Interviewer: A cysteine, the only one in this binding site, sits in a loop just ahead of the target's acidic tip. The target is an HTH hxlR-type domain-containing protein from Bacillota, and the binder is an 87-residue minibinder.

Target sequence: MYLNEFDATMKLIQGKWKIMILYELYESKTVRFNELQKYIEKISHKTLTNQLRELEQDQLIQRKIFKEVPPHVEYSLTESGQSMIPVLDVICNWGLEHISHDKIQRLLCNEE

Starting binder: MSEEDLKEIKRLKKEIKKLKAKYKKVRKYMMKLLKEVDAVPKKGGNSKKARKEIRALMKPRKAANKIRRKLKRQLKKAQRELEKVLQ

A model of the two together, with the target as the first chain:
Amino acid sequence: MYLNEFDATMKLIQGKWKIMILYELYESKTVRFNELQKYIEKISHKTLTNQLRELEQDQLIQRKIFKEVPPHVEYSLTESGQSMIPVLDVICNWGLEHISHDKIQRLLCNEE
Amino acid sequence: MSEEDLKEIKRLKKEIKKLKAKYKKVRKYMMKLLKEVDAVPKKGGNSKKARKEIRALMKPRKAANKIRRKLKRQLKKAQRELEKVLQ
Repeated sequence: MYLNEFDATMKLIQGKWKIMILYELYESKTVRFNELQKYIEKISHKTLTNQLRELEQDQLIQRKIFKEVPPHVEYSLTESGQSMIPVLDVICNWGLEHISHDKIQRLLCNEE
Repeated sequence: MSEEDLKEIKRLKKEIKKLKAKYKKVRKYMMKLLKEVDAVPKKGGNSKKARKEIRALMKPRKAANKIRRKLKRQLKKAQRELEKVLQ
């Protein structure tokens, strides 16, 4: 149960990592676990596993197994996850217009 | 490794190098514009004049970001193709 529509939406993307994951999946269309871990740099394997599980449970990403030798797993945005990106871009651009770049450690929607 | 494979590897490596150079140039341009946005005086909570100036800088930055995203996707695709041929 959520207080309102903003509470529901923000809980889908809260924390340090989920927005970073969503943006990388949008920009690269599909990525492997190790590619995401390298992109984020300071995320542990356990944390990334948990974040991906939550995003999949919330139907923002999908997991696909490729049966080659060796087999591997890739992640991509669902249609719902893709539709979130324009929303995040509005928030990001608002931030760049109103918050000094000096106060921001890493730019996501416009960098990397 | 076939002659066709060697030609494809050479083509892909050249393409990747080109894409990386273009990506770097676009990123540099975007950062320059962001530094200019940060330099706009913001006393008084982003006056109407300051917002207009920031908008004028952000517009080309947003356009450049679309190009950057396209280049990143092209680069990723080329790198995956090269990986496949080298397998």

What kind of evidence do we have?

Designer: All the structures and outcomes here come from computation, and none from measurement. Each variant is made from the running best and compared with it.

Interviewer: What does P41L do, in the binder's first helix?

Designer: It outperforms the starting design in silico and becomes the running best. Proline has no lasting contact with the target, whereas leucine rests against target E97 and H98. Binder V37 also gains contact with target H101, and binder R51 a hydrogen bond to target H98. Leucine's longer reach and better fit to a helix may both help.

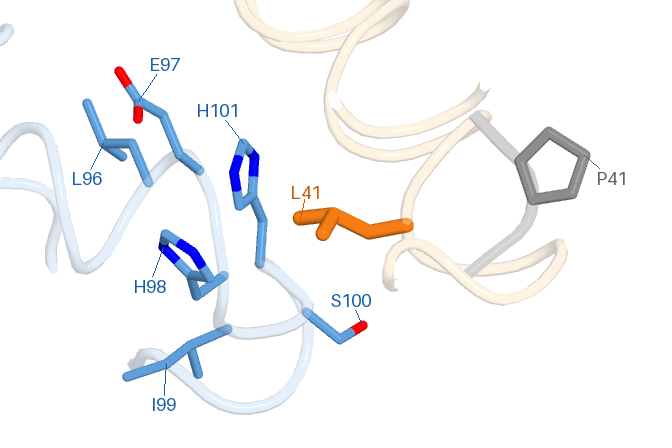
P41L near target E97 and H98, with the old binder laid onto the new pose, the old side chain gray, the new one orange and target residues blue. Here and below, any dashes link polar atoms that lie close in one sampled model; the text follows the consensus of the predictions, so the two can differ.

Interviewer: And D38N, a turn earlier?

Designer: That underperforms by a wide margin in silico. The aspartate lies against target H101 and hydrogen-bonds to its backbone; with asparagine, no reliable binding arrangement is predicted. The side chains are nearly the same size, so the negative charge probably matters, perhaps because a carboxylate accepts hydrogen bonds better.

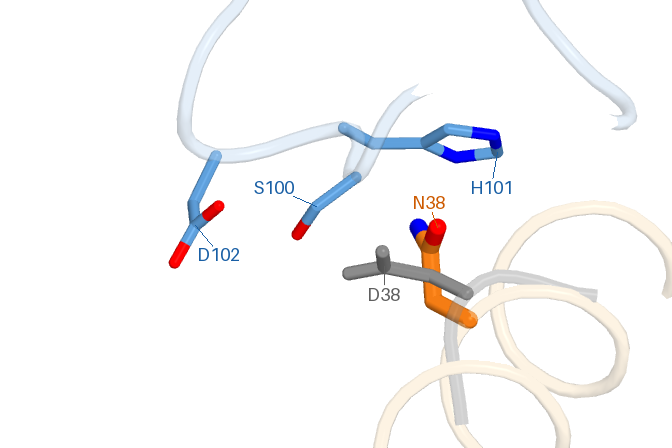
D38N laid onto the earlier design's pose, beside target S100, H101 and D102.

Interviewer: How does R68L fare, in the second helix?

Designer: It underperforms heavily in silico. Arginine forms a salt bridge with target E27 and a hydrogen bond to the backbone of target E111. Leucine can make neither and only grazes target N110. A hydrocarbon seems a poor match for this acidic patch.

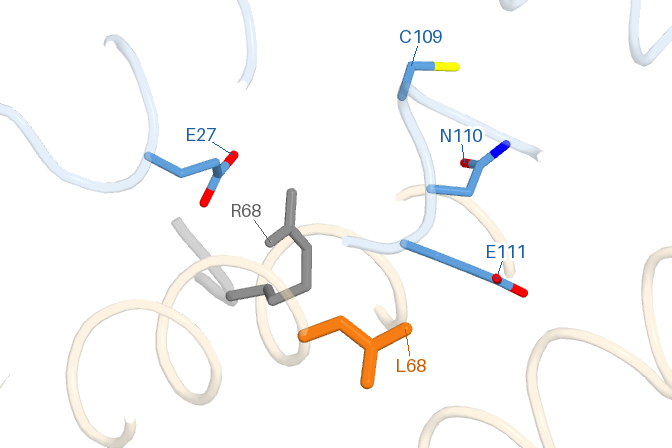
R68L with target E27, N110 and E111.

Interviewer: What about K72E, one turn along?

Designer: In silico, it falls far below the running best. Lysine pairs with target E24 and E27 and hydrogen-bonds to the backbone of E112. Glutamate would put a negative charge among those acids, and repulsion likely explains why no dependable complex emerges.

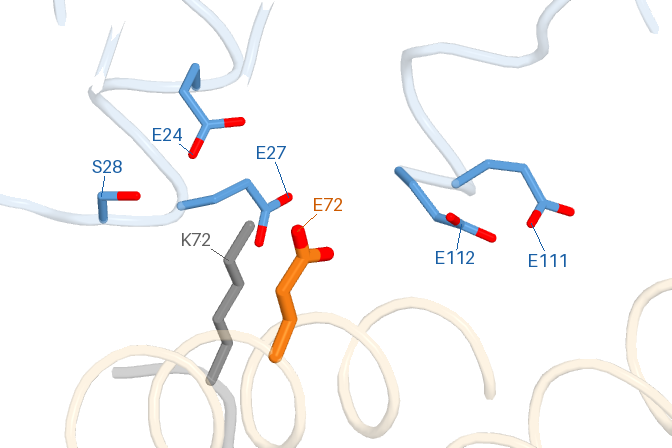
K72E with target E24, E27 and E112.

Interviewer: What happens with R61A, earlier in that helix?

Designer: The variant underperforms severely in silico. Arginine donates hydrogen bonds to target N110 and to the backbone of that cysteine, C109. With alanine, the binder's placement becomes uncertain, which suggests that a long, polar side chain is needed to reach the target's tail.

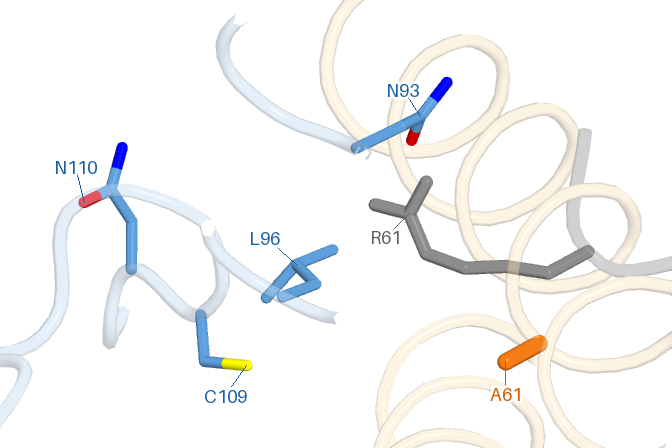
R61A with target C109 and N110.

Interviewer: Suppose Y23I, R69K, K76V and K77E come together?

Designer: The set underperforms in silico. In the first helix, binder Y23 touches target E112 and hydrogen-bonds to the backbone of E111, and isoleucine does neither. In the second, lysine at 69 keeps arginine's contact with target Y26 and its salt bridge to D89, but loses E27. Valine at 76 still meets target S28, and position 77 has no steady partner before or after. The losses at 23 and 69 are plausible causes, but neither is isolated.

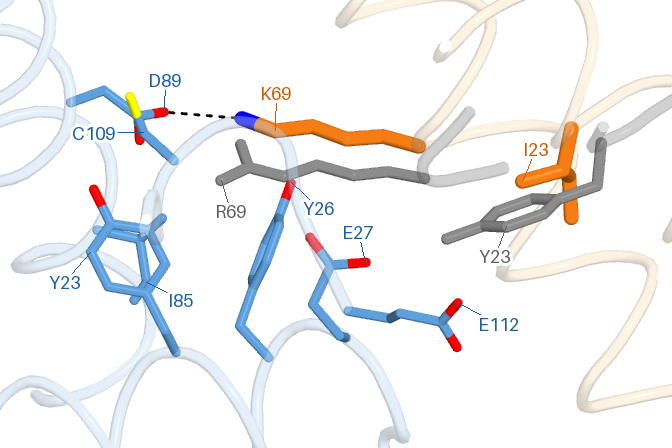
Binder mutations R69K and Y23I with target Y26, E27, D89 and E112.

Interviewer: And L34E, M58Q, R61V and K62S, across both helices?

Designer: Together they underperform greatly in silico, with no convincing placement on the target. In the running best, binder L34 lies against target L96, H101 and N110, and binder M58 against target N93, L96 and E97. Both become polar, while position 61 loses its hydrogen-bonding group and position 62 the charge that pairs with target E97. Any of these could contribute.

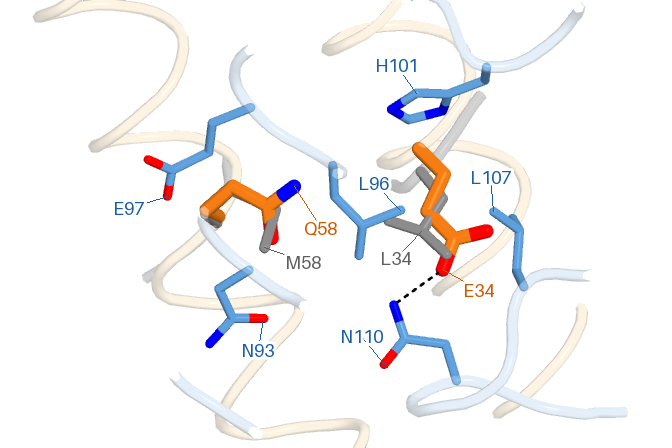
L34E and M58Q with target N93, L96, E97 and H101.

Interviewer: How about L34Y, V37A, R51M and K62M?

Designer: This combination underperforms in silico. Tyrosine at 34 keeps target L96 and H101, trades N110 for L107, and hydrogen-bonds to H101. But alanine at 37 no longer reaches target H101. The methionines at 51 and 62 touch target H98 and N93, giving up the hydrogen bond to H98 and the salt bridge to E97. These losses may outweigh whatever tyrosine adds, though the effects cannot be separated.

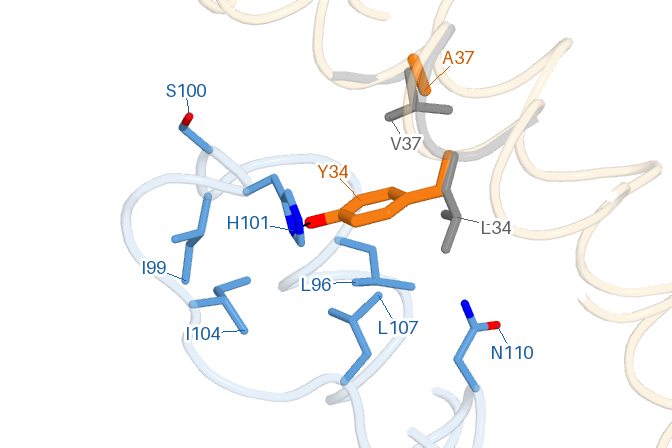
L34Y and V37A with target L96, H101 and L107.

Interviewer: What does M31T do, in the first helix?

Designer: It performs about level with the running best in silico and is not kept. Methionine only brushes target N110, while threonine hydrogen-bonds to it. Elsewhere, binder Y23 loses its bond to target E111 and binder E83 its salt bridge with target R32, possibly cancelling the gain.

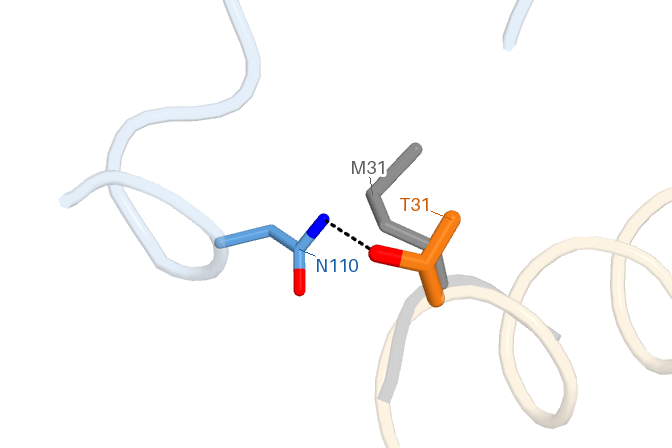
M31T beside target N110.

Interviewer: And E53K, in the second?

Designer: The computed outcome is essentially unchanged, so glutamate stays. Neither side chain has a steady partner on the target, which probably explains why reversing the charge matters so little.

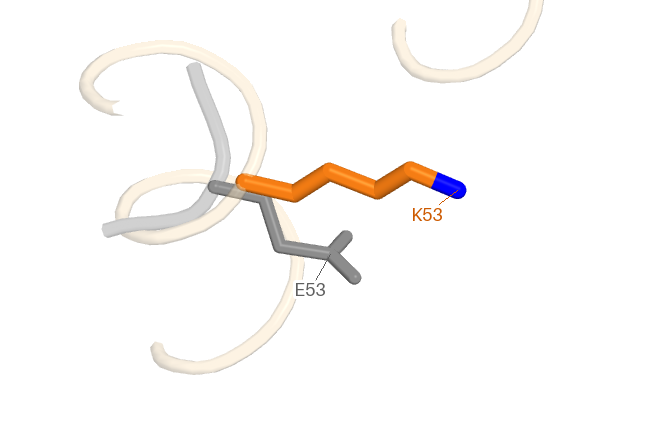
E53K, with no target residue close enough to be drawn.

Interviewer: Back at position 41, what comes of L41F?

Designer: Phenylalanine underperforms leucine in silico. It retains target E97 and H98 and extends to I99 and S100. However, binder V37 loses target H101, binder M58 loses target N93, and binder Y23 loses target E112. The bulky ring may shift how the binder sits, so touching more of the target locally need not improve the whole.

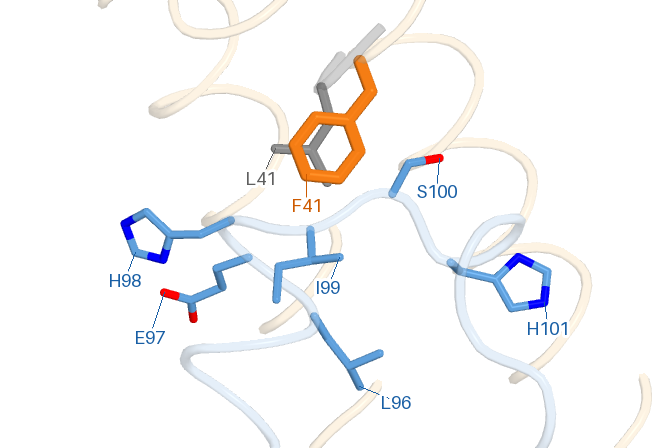
L41F with target E97, H98, I99 and S100.

Interviewer: How does R68Q compare?

Designer: It underperforms the running best in silico. Glutamine only skims target N110 and E111, without arginine's salt bridge to target E27 or its backbone hydrogen bond. Polarity alone appears insufficient here.

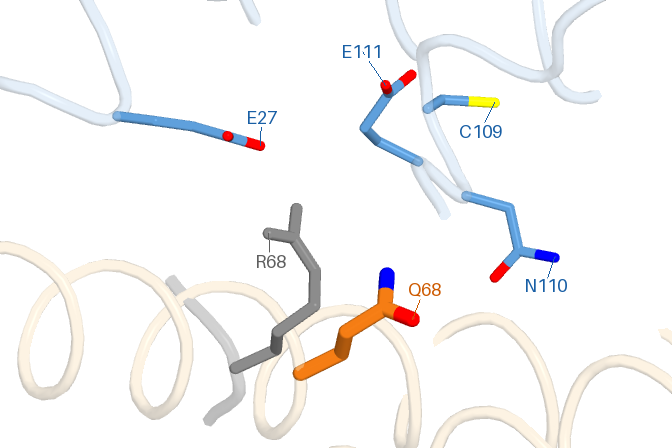
R68Q with target E27, N110 and E111.

Interviewer: And R73Q, further along the second helix?

Designer: That is roughly a tie in silico, and arginine remains. Arginine leans on target Y26 and hydrogen-bonds to its backbone, while glutamine settles against target K29. This position seems not to depend on a positive charge.

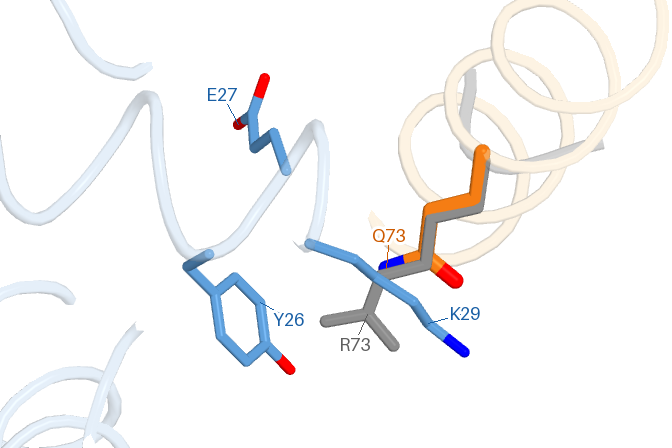
R73Q with target Y26 and K29.

Interviewer: What about R61K?

Designer: Lysine outperforms arginine in silico and joins P41L in the running best. It keeps a hydrogen bond to target N110 and swaps the C109 backbone for N93. Binder N65 now bonds to that backbone, and binder M30 and R68 gain contact with target N110. Given the alanine result, a long, positive donor seems useful, and lysine's slimmer tip may leave its neighbors more room.

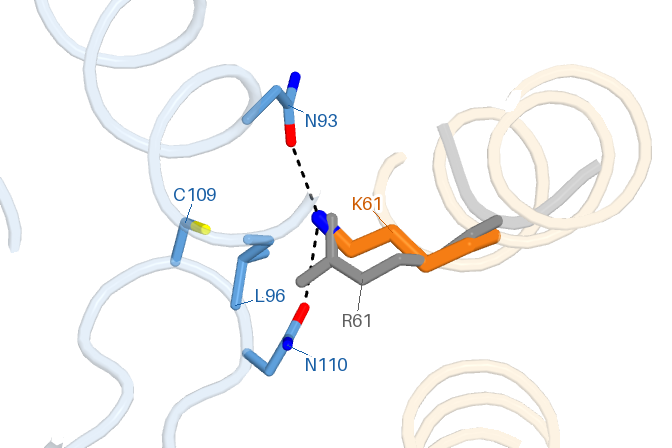
R61K with target N93, C109 and N110.

Interviewer: What follows from L34M, D38N, R69P and R80G together?

Designer: They underperform drastically in silico, leaving no trustworthy bound structure. Beforehand, binder L34 and D38 engage target H101, binder R69 pairs with target E27 and D89, and binder R80 with target E35 and E74. Proline and glycine remove those positive charges and tend to destabilize helices. D38N is already damaging alone in an earlier design, so the share of the other mutations is unknown.

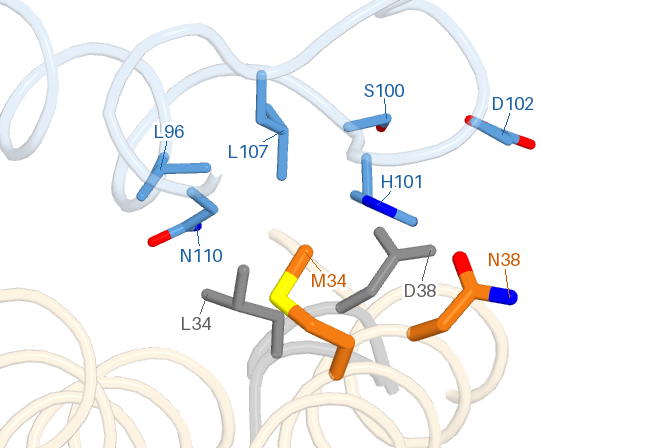
L34M and D38N with target L96, S100 and H101.

Interviewer: Where does R68H land?

Designer: It underperforms in silico. Arginine bridges to target E27 and bonds to the backbones of C109 and E111, whereas histidine makes only glancing contact with target N110 through E112. Leucine, glutamine and histidine all lack arginine's reach and dependable charge, a likely reason for their shared decline.

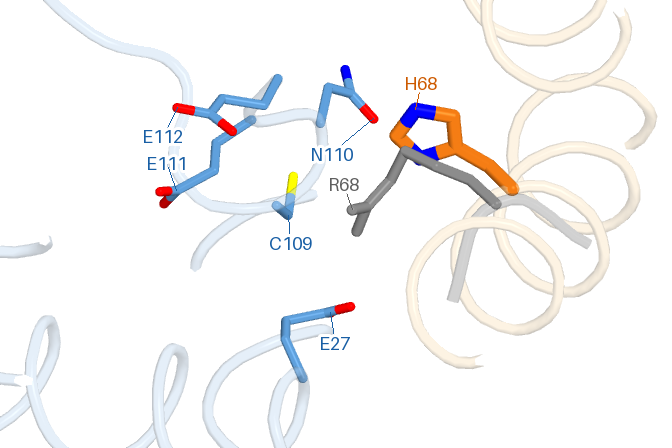
R68H with target E27, C109, N110 and E111.

Interviewer: And R27T, K62N, R73H and K77D?

Designer: This variant outperforms the running best in silico, and all four mutations are carried forward. In the first helix, threonine at 27 touches target E112, as arginine does. In the second, asparagine at 62 gives up the salt bridge to target E97 and hydrogen-bonds to N93. Histidine at 73 keeps the bond to target Y26's backbone and nestles against Y26 and K29. Aspartate at 77 forms a salt bridge with target K29, where lysine has no steady partner. Better charge matching around K29 may help, even though binder L34 and M58 lose target L96, but no single mutation can be credited.

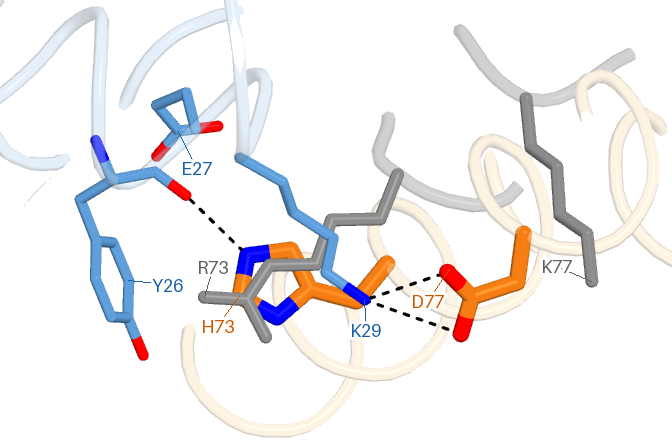
R73H and K77D with target Y26, E27 and K29.

Interviewer: What does Q74K do, in the same stretch?

Designer: It comes out about even in silico and is left behind. Neither residue holds a contact with the target. A salt bridge appears elsewhere, between binder K42 and target D102, without evident benefit.

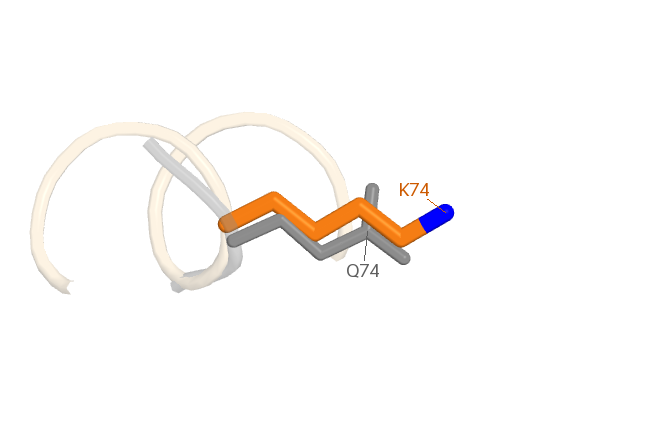
Q74K, with no target residue near enough to show.

Interviewer: And A50G, early in the second helix?

Designer: It makes little difference in silico, so alanine stays. Neither residue engages the target, and glycine's usual cost to a helix does not show in this outcome.

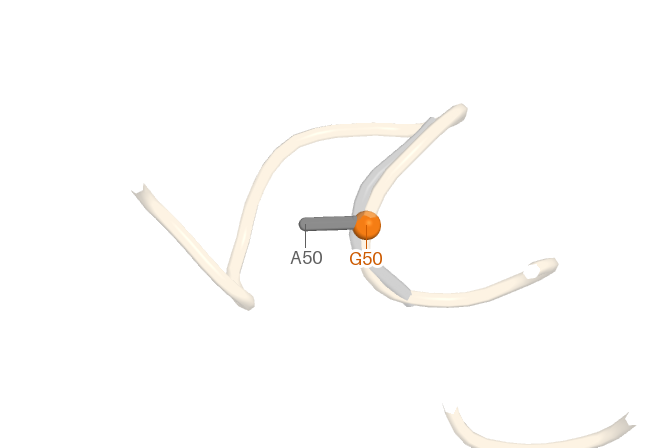
A50G, with no target residue within drawing distance.

Interviewer: Which design is best overall?

Designer: The one carrying R27T, P41L, R61K, K62N, R73H and K77D. It far outperforms the start in silico, and its interface is predicted with confidence.

Final binder: MSEEDLKEIKRLKKEIKKLKAKYKKVTKYMMKLLKEVDAVLKKGGNSKKARKEIRALMKPKNAANKIRRKLKHQLKDAQRELEKVLQ

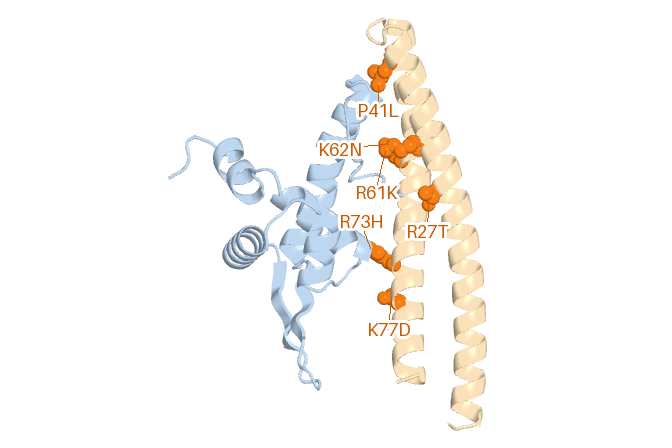
The whole final complex, with the target pale blue, the binder pale orange and side chains that differ from the start as orange spheres.

Interviewer: So what does this target want from a binder?

Designer: The predictions favor long, positive side chains facing the acidic patch around target E27. Binder R68, R69 and K72 all pair with it, and they also reach the target's tail at C109 or E111. Single mutations support this at 68 and 72, while 69 changes only in combinations. At binder position 61, lysine is preferred, linking target N93 and N110.

On the first helix, the predictions favor aspartate at 38 for the backbone of target H101, and leucine over proline or phenylalanine at 41, against target E97 and H98. Binder L34, V37, I54 and M58 supply nonpolar packing nearby, though none is varied alone. Binder N62 at target N93, and binder H73 and D77 around target Y26 and K29, are favored only as part of a group.

The changes to avoid, by these predictions, are removing the charge at 38, cutting 61 down to a small nonpolar residue, putting shorter neutral residues at 68, placing an acid at 72 and adding an aromatic ring at 41. Binder positions 50, 53 and 74 make no steady contact and appear tolerant of the mutations tried.